# Fitting an antibody to a KaiB family protein

How can a binder cover oily side chains while satisfying the charged and polar groups beside them? This site, on a circadian clock KaiB family protein from Longimicrobium sp., mixes helical leucines, arginines and glutamates with strand valines and a loop carrying asparagine and proline. The binder is an antibody Fv, numbered sequentially along each chain. All structures and outcomes here come from computer prediction, not from experiments.

Target: MHPHAPASPPDARPEVHLRLFVAGNAPNSLAALRSLRTLQEELEAGPVRVCVEVVDVAVDPAPALRDGVVVTPTLLRAEAPGVRVLGNLSDAAAVRNALKL

Starting design: VH: DVQLQESGPSLVKPSQTLSLTCSVTGDSVAKGNWSWIRKFPGNRLEYMGYVRNDGSAEYNPSLKSRISITRDTSKNQYYLDLNSVTTEDTATYYCANQLFDYWGQGTLVTVSA VL: DIVLTQSPATLSVTPGNSVSLSCRASQSISFLLHWYQQKSHESPRLLIKFAKIRMSGIPSRFSGSGSGTDFTLSINSVETEDFGMYFCQQLDTDPTTFGGGTKLEIK

Folding the sequences together gives this model.
Amino acid sequence: MHPHAPASPPDARPEVHLRLFVAGNAPNSLAALRSLRTLQEELEAGPVRVCVEVVDVAVDPAPALRDGVVVTPTLLRAEAPGVRVLGNLSDAAAVRNALKL
Amino acid sequence: DVQLQESGPSLVKPSQTLSLTCSVTGDSVAKGNWSWIRKFPGNRLEYMGYVRNDGSAEYNPSLKSRISITRDTSKNQYYLDLNSVTTEDTATYYCANQLFDYWGQGTLVTVSA
Amino acid sequence: DIVLTQSPATLSVTPGNSVSLSCRASQSISFLLHWYQQKSHESPRLLIKFAKIRMSGIPSRFSGSGSGTDFTLSINSVETEDFGMYFCQQLDTDPTTFGGGTKLEIK
Repeated sequence: MHPHAPASPPDARPEVHLRLFVAGNAPNSLAALRSLRTLQEELEAGPVRVCVEVVDVAVDPAPALRDGVVVTPTLLRAEAPGVRVLGNLSDAAAVRNALKL
Repeated sequence: DVQLQESGPSLVKPSQTLSLTCSVTGDSVAKGNWSWIRKFPGNRLEYMGYVRNDGSAEYNPSLKSRISITRDTSKNQYYLDLNSVTTEDTATYYCANQLFDYWGQGTLVTVSA
Repeated sequence: DIVLTQSPATLSVTPGNSVSLSCRASQSISFLLHWYQQKSHESPRLLIKFAKIRMSGIPSRFSGSGSGTDFTLSINSVETEDFGMYFCQQLDTDPTTFGGGTKLEIK
């Protein structure tokens, strides 16, 4: 940001916190991780800021227990974990609909 | 625990096909995606490709015309075939799963006349 | 292909001192970067996945940071078993690619 342009309206956008649960040996994990990166870029062009956390359940299973995640990959809204989508996340429109974005 | 073990010839002549086997224990080849990687003299690592849980494969474009990765789920094994090798294919070959959590011990293959 | 440039190529350190190893990507790879250690006659050992997640069994003196194009592996208080090669790998774009490595050696 140029120092003579102090106002930036995009900083006022509401934040959405997404959490992606993966397992290293699950066949859809890499596809979901790449889909999440693409989704974040697409959503950042819109009305929200997107914060992403990745959880590898083989390394740390506690967040999955806390959020009731039993299948990987799962992408959910961290503030409303019932709002979620499973699988490789390749259909961006379906993912946005499931996450109410 | 998951273990991967490479096997095959240690010496291959130029123009021949290099064929390696990865034997997997502690996990099912049918249920995962499985990779081949090689390390050249001088410590350069190259990803070669993988076979998916549905039997389809993806290859590094640099190898696409020469490489085949296949599997036999009844033996819990997957395979590397690299055609038309040259001395530049001399490397240590590793099998690993797609996210690289598990690696085999590696097998050195020398391509020499 | 995405190029990963690791620096320095060789890093000499006295055990007990801390070091940082750099990996720079030719384009953004977001968080999709792994770090490996490889000692002589061993396979690569995955230390850090997705830039920051330390694998089970990896000592807490290892940590990863960065996103986008600039990534760092930090080793606080290097121990003698830490000497060897370190590689980064991007998983953002096929083909996945590796850096050229940093050799960590005793000073």

Each mutant is built from, and compared with, the current lead, initially the starting design.

## 1. Light-chain L32T

Is L32T likely to strengthen predicted binding? No, it probably weakens it greatly. Light-chain Leu32, in CDR-L1, packs against target Leu33 and Arg34, and the mutant has no reliable pose. Shorter, more polar threonine presumably covers that surface poorly.

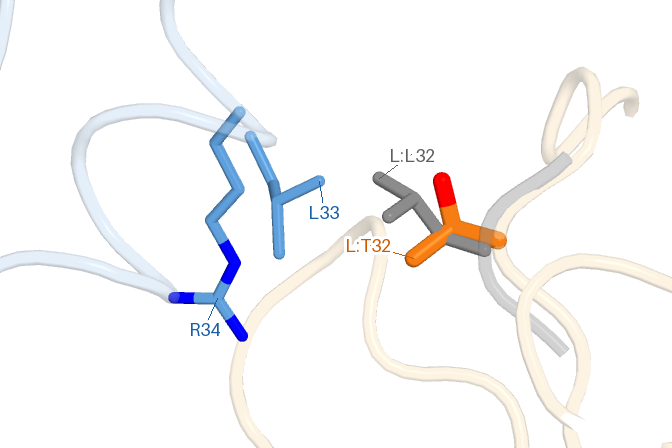
Light-chain L32T overlaid on the lead's pose near target Leu33 and Arg34, with the old side chain gray, the new orange and the target blue. Here and below, any dashes link polar atoms that lie close in one sampled model; the text follows the consensus of the predictions, so the two can differ.

## 2. Heavy-chain Q98G

What does Q98G do to the predicted strength of the complex? It weakens it. Heavy-chain Gln98, in CDR-H3, rests on target Leu30, whereas glycine only grazes target Asn25. Heavy-chain Asn97 gains contact with Asn25, but heavy-chain Asn33 loses target Pro27 and light-chain Phe50 loses target Val54. These indirect losses may explain the decline.

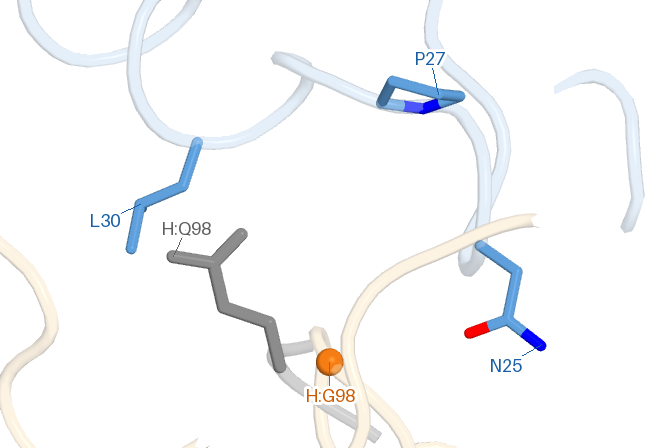
Heavy-chain Q98G with target Asn25, Pro27 and Leu30.

## 3. Heavy-chain N53V + light-chain D94W

Is this mutant predicted to bind less well than the current lead? Yes, much weaker binding is predicted, with no dependable pose. In the lead, heavy-chain Asn53 packs on target Pro27 and light-chain Asp94 forms a salt bridge with target Arg34. Tryptophan cannot supply that charge, although either edit could be responsible.

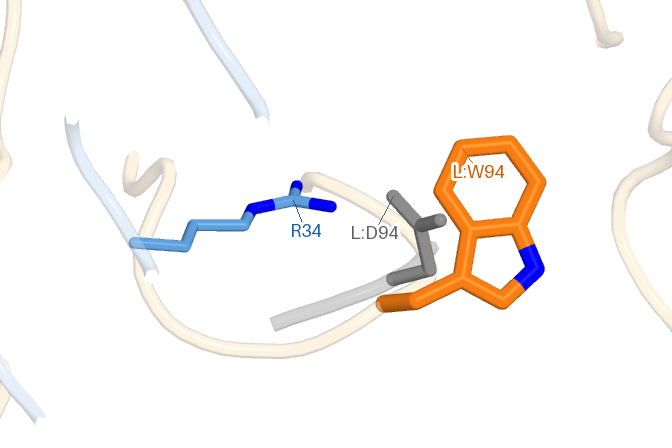
Light-chain D94W overlaid on the lead's pose near target Arg34.

## 4. Light-chain L32W + K49R + D94Y

Do these edits improve or worsen predicted binding? They worsen it sharply, leaving the pose uncertain. Tryptophan adds bulk where light-chain Leu32 meets target Leu33 and Arg34, and tyrosine removes the charge paired with Arg34. Arginine retains the charge that light-chain Lys49, in the framework, offers target Asp56. Their effects cannot be separated.

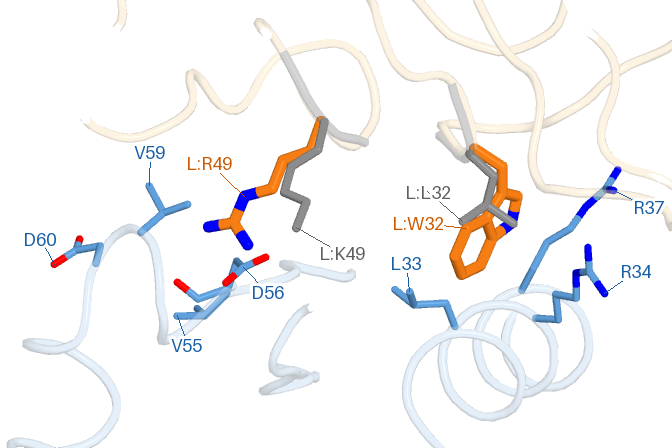
Light-chain L32W + K49R overlaid on the lead's pose near target Leu33, Arg34 and Asp56.

## 5. Light-chain S30G

Is this expected to be a worse binder after S30G? No, it is predicted to bind better, and it becomes the current lead. Light-chain Ser30 packs on target Arg37, which glycine scarcely brushes, while light-chain Leu32 now reaches that arginine. Heavy-chain Asn97 gains contact with target Asn25 as heavy-chain Asp27 loses its hydrogen bond there. Removing the side chain may let CDR-L1 settle against the helix.

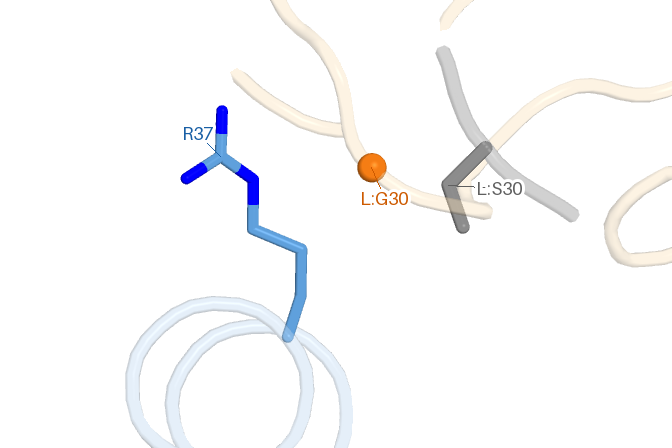
Light-chain S30G with target Arg37.

## 6. Light-chain S28Y

Is S28Y likely to strengthen modelled binding? No, it is probably neutral, so the lead stays. Light-chain Ser28 has a backbone-mediated hydrogen bond with target Arg37; tyrosine instead packs against Arg37 and Glu41. The exchange appears to be even.

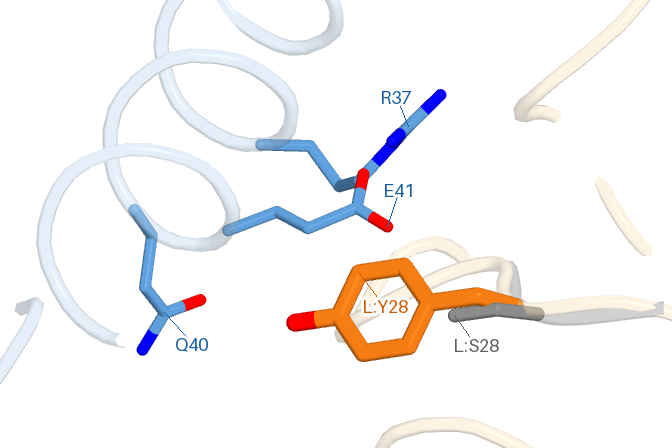
Light-chain S28Y with target Arg37, Gln40 and Glu41.

## 7. Heavy-chain N33M + light-chain I53G

What do these edits do to the modelled strength of the complex? They strengthen it, and both are carried forward. Heavy-chain Asn33, in CDR-H1, packs on target Pro27 and hydrogen-bonds to its backbone. Methionine keeps the packing and forms backbone hydrogen bonds with target Asn25. Light-chain Gly53 gives up isoleucine's contact with target Val54. A better fit to the target loop is plausible, but neither edit is tested alone.

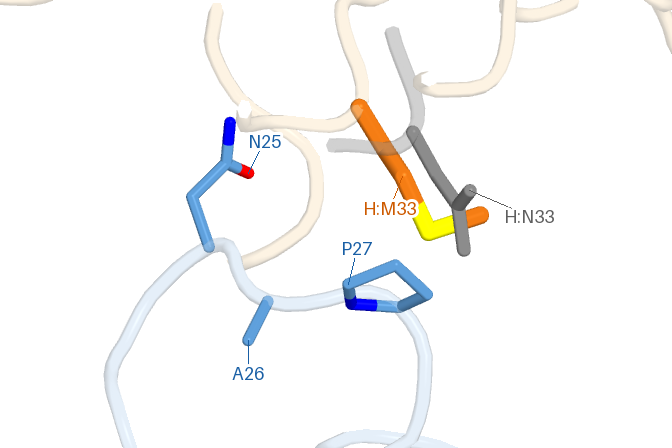
Heavy-chain N33M with target Asn25, Ala26 and Pro27.

## 8. Heavy-chain Q98G + light-chain S28Y + M55A

Is weaker binding predicted for this mutant? No, better binding is predicted, making it the current lead. Light-chain Tyr28 trades serine's hydrogen bonds with target Arg37 and Glu41 for packing on both and a hydrogen bond to target Glu44. Heavy-chain Gly98 drops the contact with target Leu30 but keeps a backbone hydrogen bond to target Asn25, and heavy-chain Leu99 adds another. Light-chain Phe31 gains target Leu33 and Val54, while neither Met55 nor Ala55 makes steady contact.

Q98G and S28Y do not help singly in earlier leads, so context or M55A may matter.

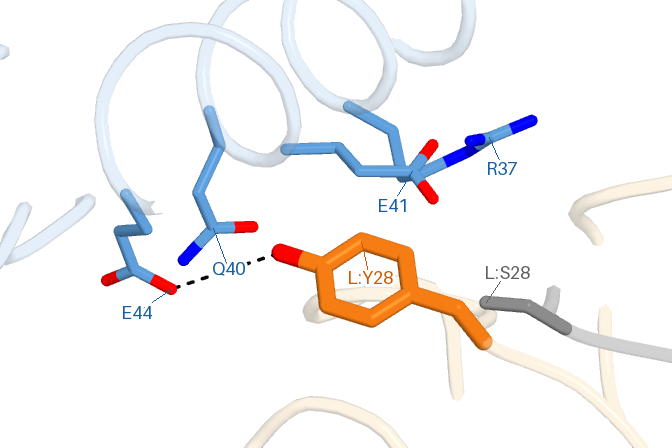
Light-chain S28Y with target Arg37, Glu41 and Glu44.

## 9. Heavy-chain M33D + L99F + light-chain D94R

Does this combination improve or worsen computed binding? It worsens it, and the pose shifts. Heavy-chain Asp33 loses methionine's hold on target Asn25, Pro27 and Leu30. Heavy-chain Phe99 packs on Asn25 and Leu30 but lacks leucine's backbone hydrogen bond and contact with target Leu33. Light-chain Arg94 loses the salt bridge to target Arg34, which light-chain Asp92 picks up. The two charge changes are plausible causes.

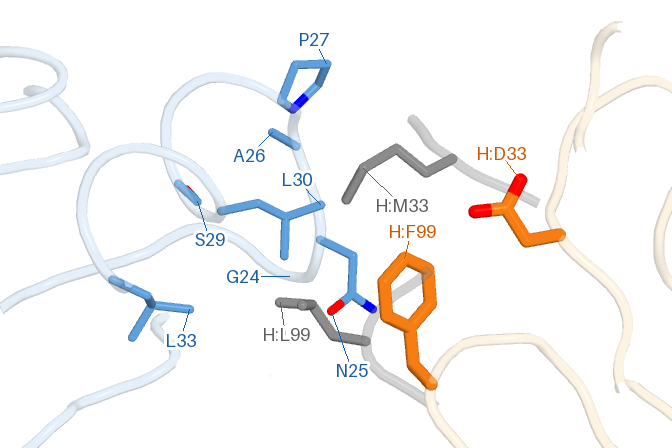
Heavy-chain L99F + M33D with target Asn25, Pro27, Leu30 and Leu33.

## 10. Light-chain F31K

Is this expected to be a worse binder after F31K? Yes, it is predicted to bind far worse, without a trustworthy pose. Light-chain Phe31 spans target Leu33, Leu36, Arg37, Val52 and Val54, bridging helix and strand. Lysine likely fails because it brings positive charge into an oily patch beside an arginine.

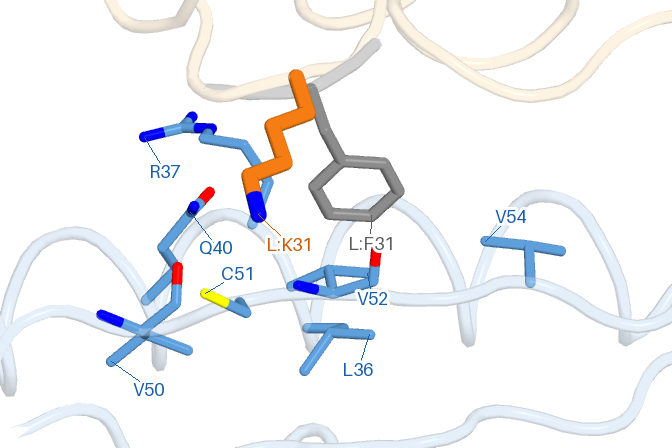
Light-chain F31K overlaid on the lead's pose near target Leu36, Arg37, Val52 and Val54.

## 11. Light-chain L32V + F50L + S56T

Are these edits likely to strengthen predicted binding? No, they probably weaken it severely, and the pose is unresolved. Light-chain Leu32 covers target Leu33, Arg34 and Arg37, and light-chain Phe50 covers Leu33 and Val54; light-chain Ser56 only skims target Val59. Shrinking both side chains around Leu33 may leave a gap.

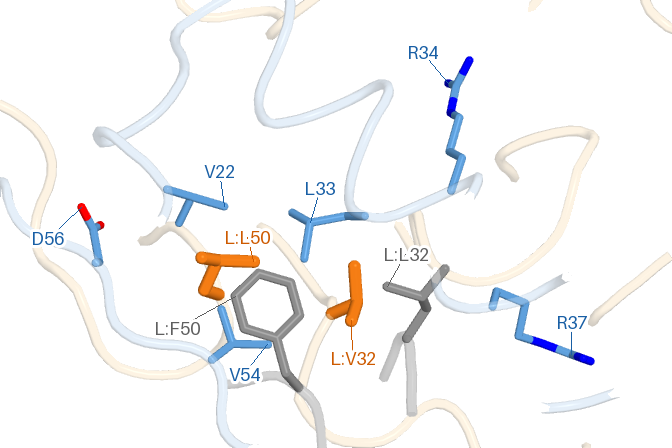
Light-chain L32V + F50L with target Leu33, Arg34, Arg37 and Val54.

## 12. Heavy-chain G98L

What does G98L do to the predicted strength of the complex? Nothing notable, and it is not kept. Leucine retains the backbone hydrogen bond to target Asn25 and adds packing on target Leu30. However, heavy-chain Asn97 and Leu99 lose their links to Asn25, perhaps cancelling the gain.

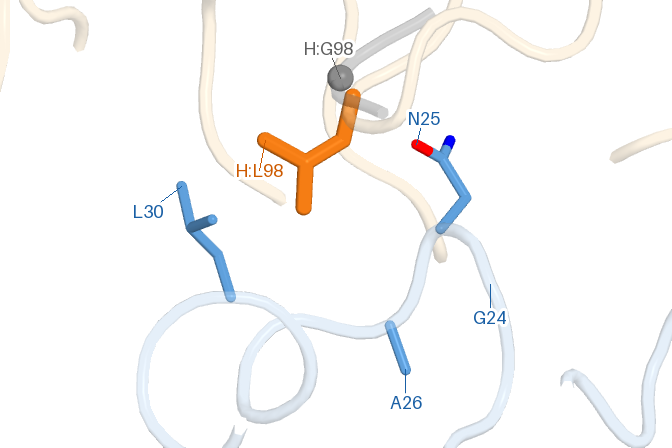
Heavy-chain G98L with target Asn25 and Leu30.

## 13. Heavy-chain L99F

Is this mutant expected to bind less well? No, comparable binding is predicted, and the lead stands. Like leucine, the ring covers target Leu30 and Leu33, and it also reaches Gly24, Asn25 and Ser29. Backbone hydrogen bonds from heavy-chain positions 98 and 99 to Asn25 disappear, apparently offsetting the broader packing.

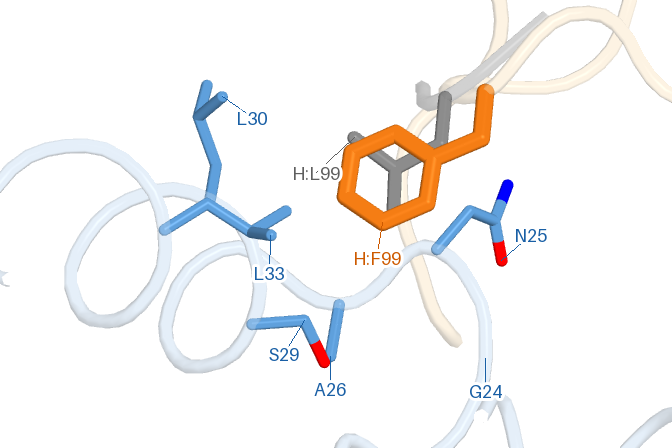
Heavy-chain L99F with target Asn25, Ser29, Leu30 and Leu33.

## 14. Light-chain L91E

Does L91E improve or worsen modelled binding? It worsens it greatly. Both residues at this CDR-L3 position make a backbone hydrogen bond to target Arg34, but the mutant's heavy-chain Leu99 loses its links to target Asn25 and Leu33. A partly buried charge may disturb neighbouring CDR-H3; the contacts alone hardly explain so large a drop.

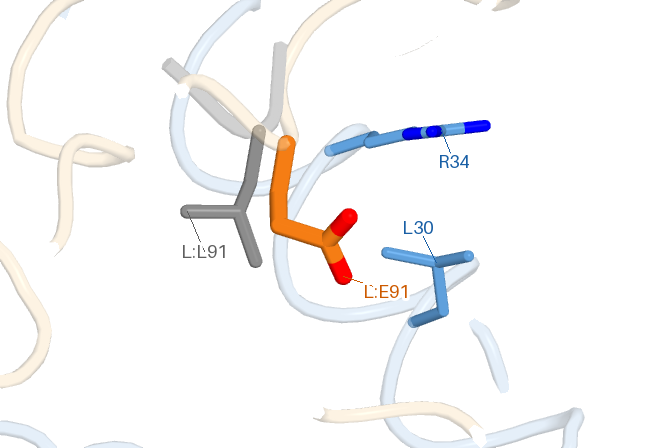
Light-chain L91E with target Leu30 and Arg34.

## 15. Heavy-chain N53M + L99V + light-chain L32F

Is this mutant predicted to be a worse binder than the current lead? Yes, it is expected to bind much worse, and no credible pose emerges. The edits alter heavy-chain Asn53 against target Pro27, shorten heavy-chain Leu99 over target Leu30 and Leu33, and enlarge light-chain Leu32 against the helix. Nonpolar character alone seems insufficient without the matching shape.

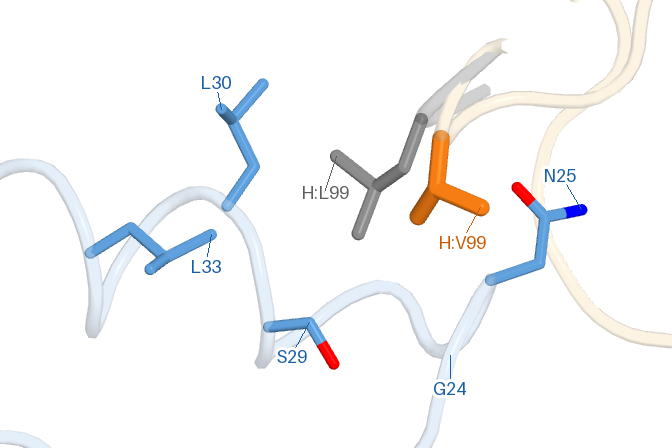
Heavy-chain L99V overlaid on the lead's pose near target Asn25, Leu30 and Leu33.

## 16. Heavy-chain G32N + M33Y + light-chain Y28S

Are these edits likely to strengthen computed binding? No, they probably weaken it greatly. Heavy-chain Asn32 packs on target Asn25, which glycine merely grazes. Heavy-chain Tyr33 keeps target Pro27 but loses methionine's links to Asn25 and Leu30. Light-chain Ser28 hydrogen-bonds with target Arg37 and Glu41, surrendering tyrosine's packing and its bond to Glu44. Both ends of the site may loosen.

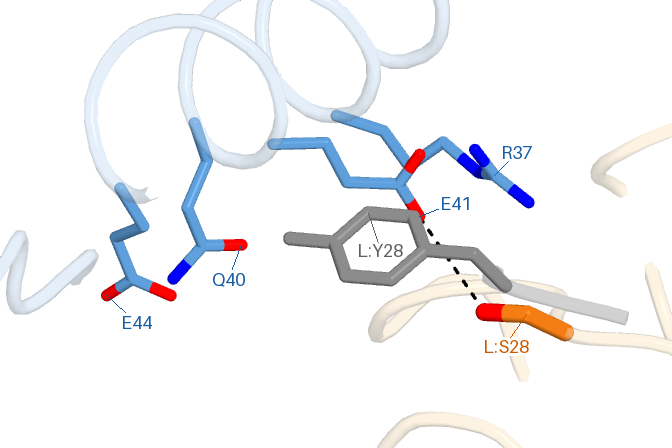
Light-chain Y28S with target Arg37, Glu41 and Glu44.

## 17. Light-chain G30Q + D94S

What does this pair do to the computed strength of the complex? It weakens it drastically, leaving no reliable pose. Glutamine may crowd target Arg37 and Gln40, which light-chain Gly30 just brushes, while serine removes the charge that light-chain Asp94 pairs with target Arg34. Either could account for the loss.

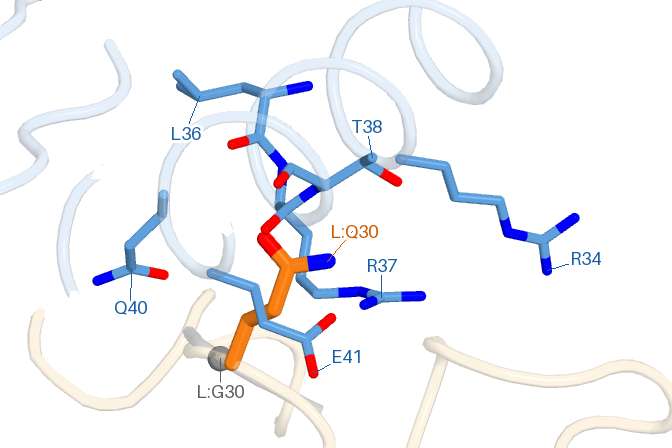
Light-chain G30Q overlaid on the lead's pose near target Arg37 and Gln40.

## 18. Heavy-chain G32N + M33D

Is this mutant predicted to bind less well than the current lead? Yes, weaker binding is expected. Heavy-chain Asn32 again packs on target Asn25, but Asp33 hardly reaches it, losing methionine's hydrogen bonds and its packing on target Pro27 and Leu30. Heavy-chain Leu99 also loses target Leu33. A short, charged side chain seems ill suited to covering proline and leucine.

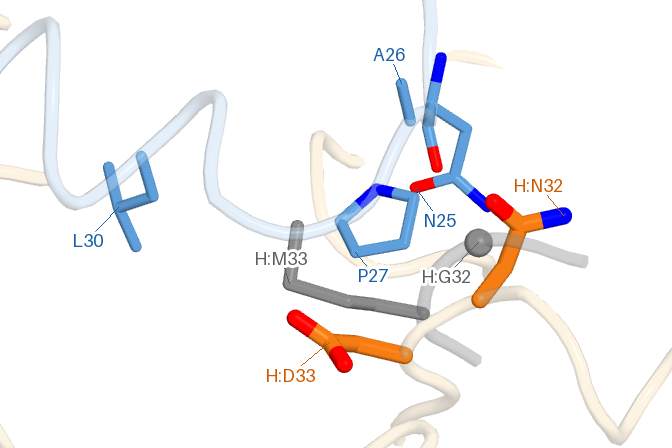
Heavy-chain M33D + G32N with target Asn25, Pro27 and Leu30.

## What this target wants

The best design is mutant 8, predicted to bind far better than the start, with a confidently modelled interface. It carries heavy-chain N33M + Q98G and light-chain S28Y + S30G + I53G + M55A.

Final design: VH: DVQLQESGPSLVKPSQTLSLTCSVTGDSVAKGMWSWIRKFPGNRLEYMGYVRNDGSAEYNPSLKSRISITRDTSKNQYYLDLNSVTTEDTATYYCANGLFDYWGQGTLVTVSA VL: DIVLTQSPATLSVTPGNSVSLSCRASQYIGFLLHWYQQKSHESPRLLIKFAKGRASGIPSRFSGSGSGTDFTLSINSVETEDFGMYFCQQLDTDPTTFGGGTKLEIK

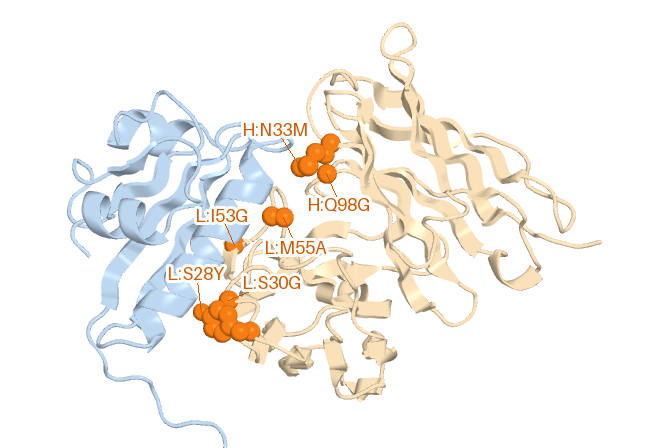
The final complex, with the target pale blue, the binder pale orange and changed side chains as orange spheres.

The predictions favor a closely fitted nonpolar centre around target Leu33: phenylalanine at light-chain 31 and 50, leucine at light-chain 32, and leucine or phenylalanine at heavy-chain 99. At the target loop, they favor heavy-chain Met33 over Pro27, with backbone hydrogen bonds to Asn25 from CDR-H1 and CDR-H3. Heavy-chain 98 accepts glycine or leucine in this setting.

Along the helix, the favored arrangement has light-chain Asp92 and Asp94 pairing with target Arg37 and Arg34, glycine leaving room at light-chain 30, and light-chain Tyr28 reaching target Glu44.

The predictions argue against lysine at light-chain 31, glutamate at light-chain 91 and threonine at light-chain 32. Every mutant that otherwise replaces light-chain Leu32, light-chain Asp94 or heavy-chain Met33 also fares worse, though always with other edits present, so preserving these residues is a more tentative preference.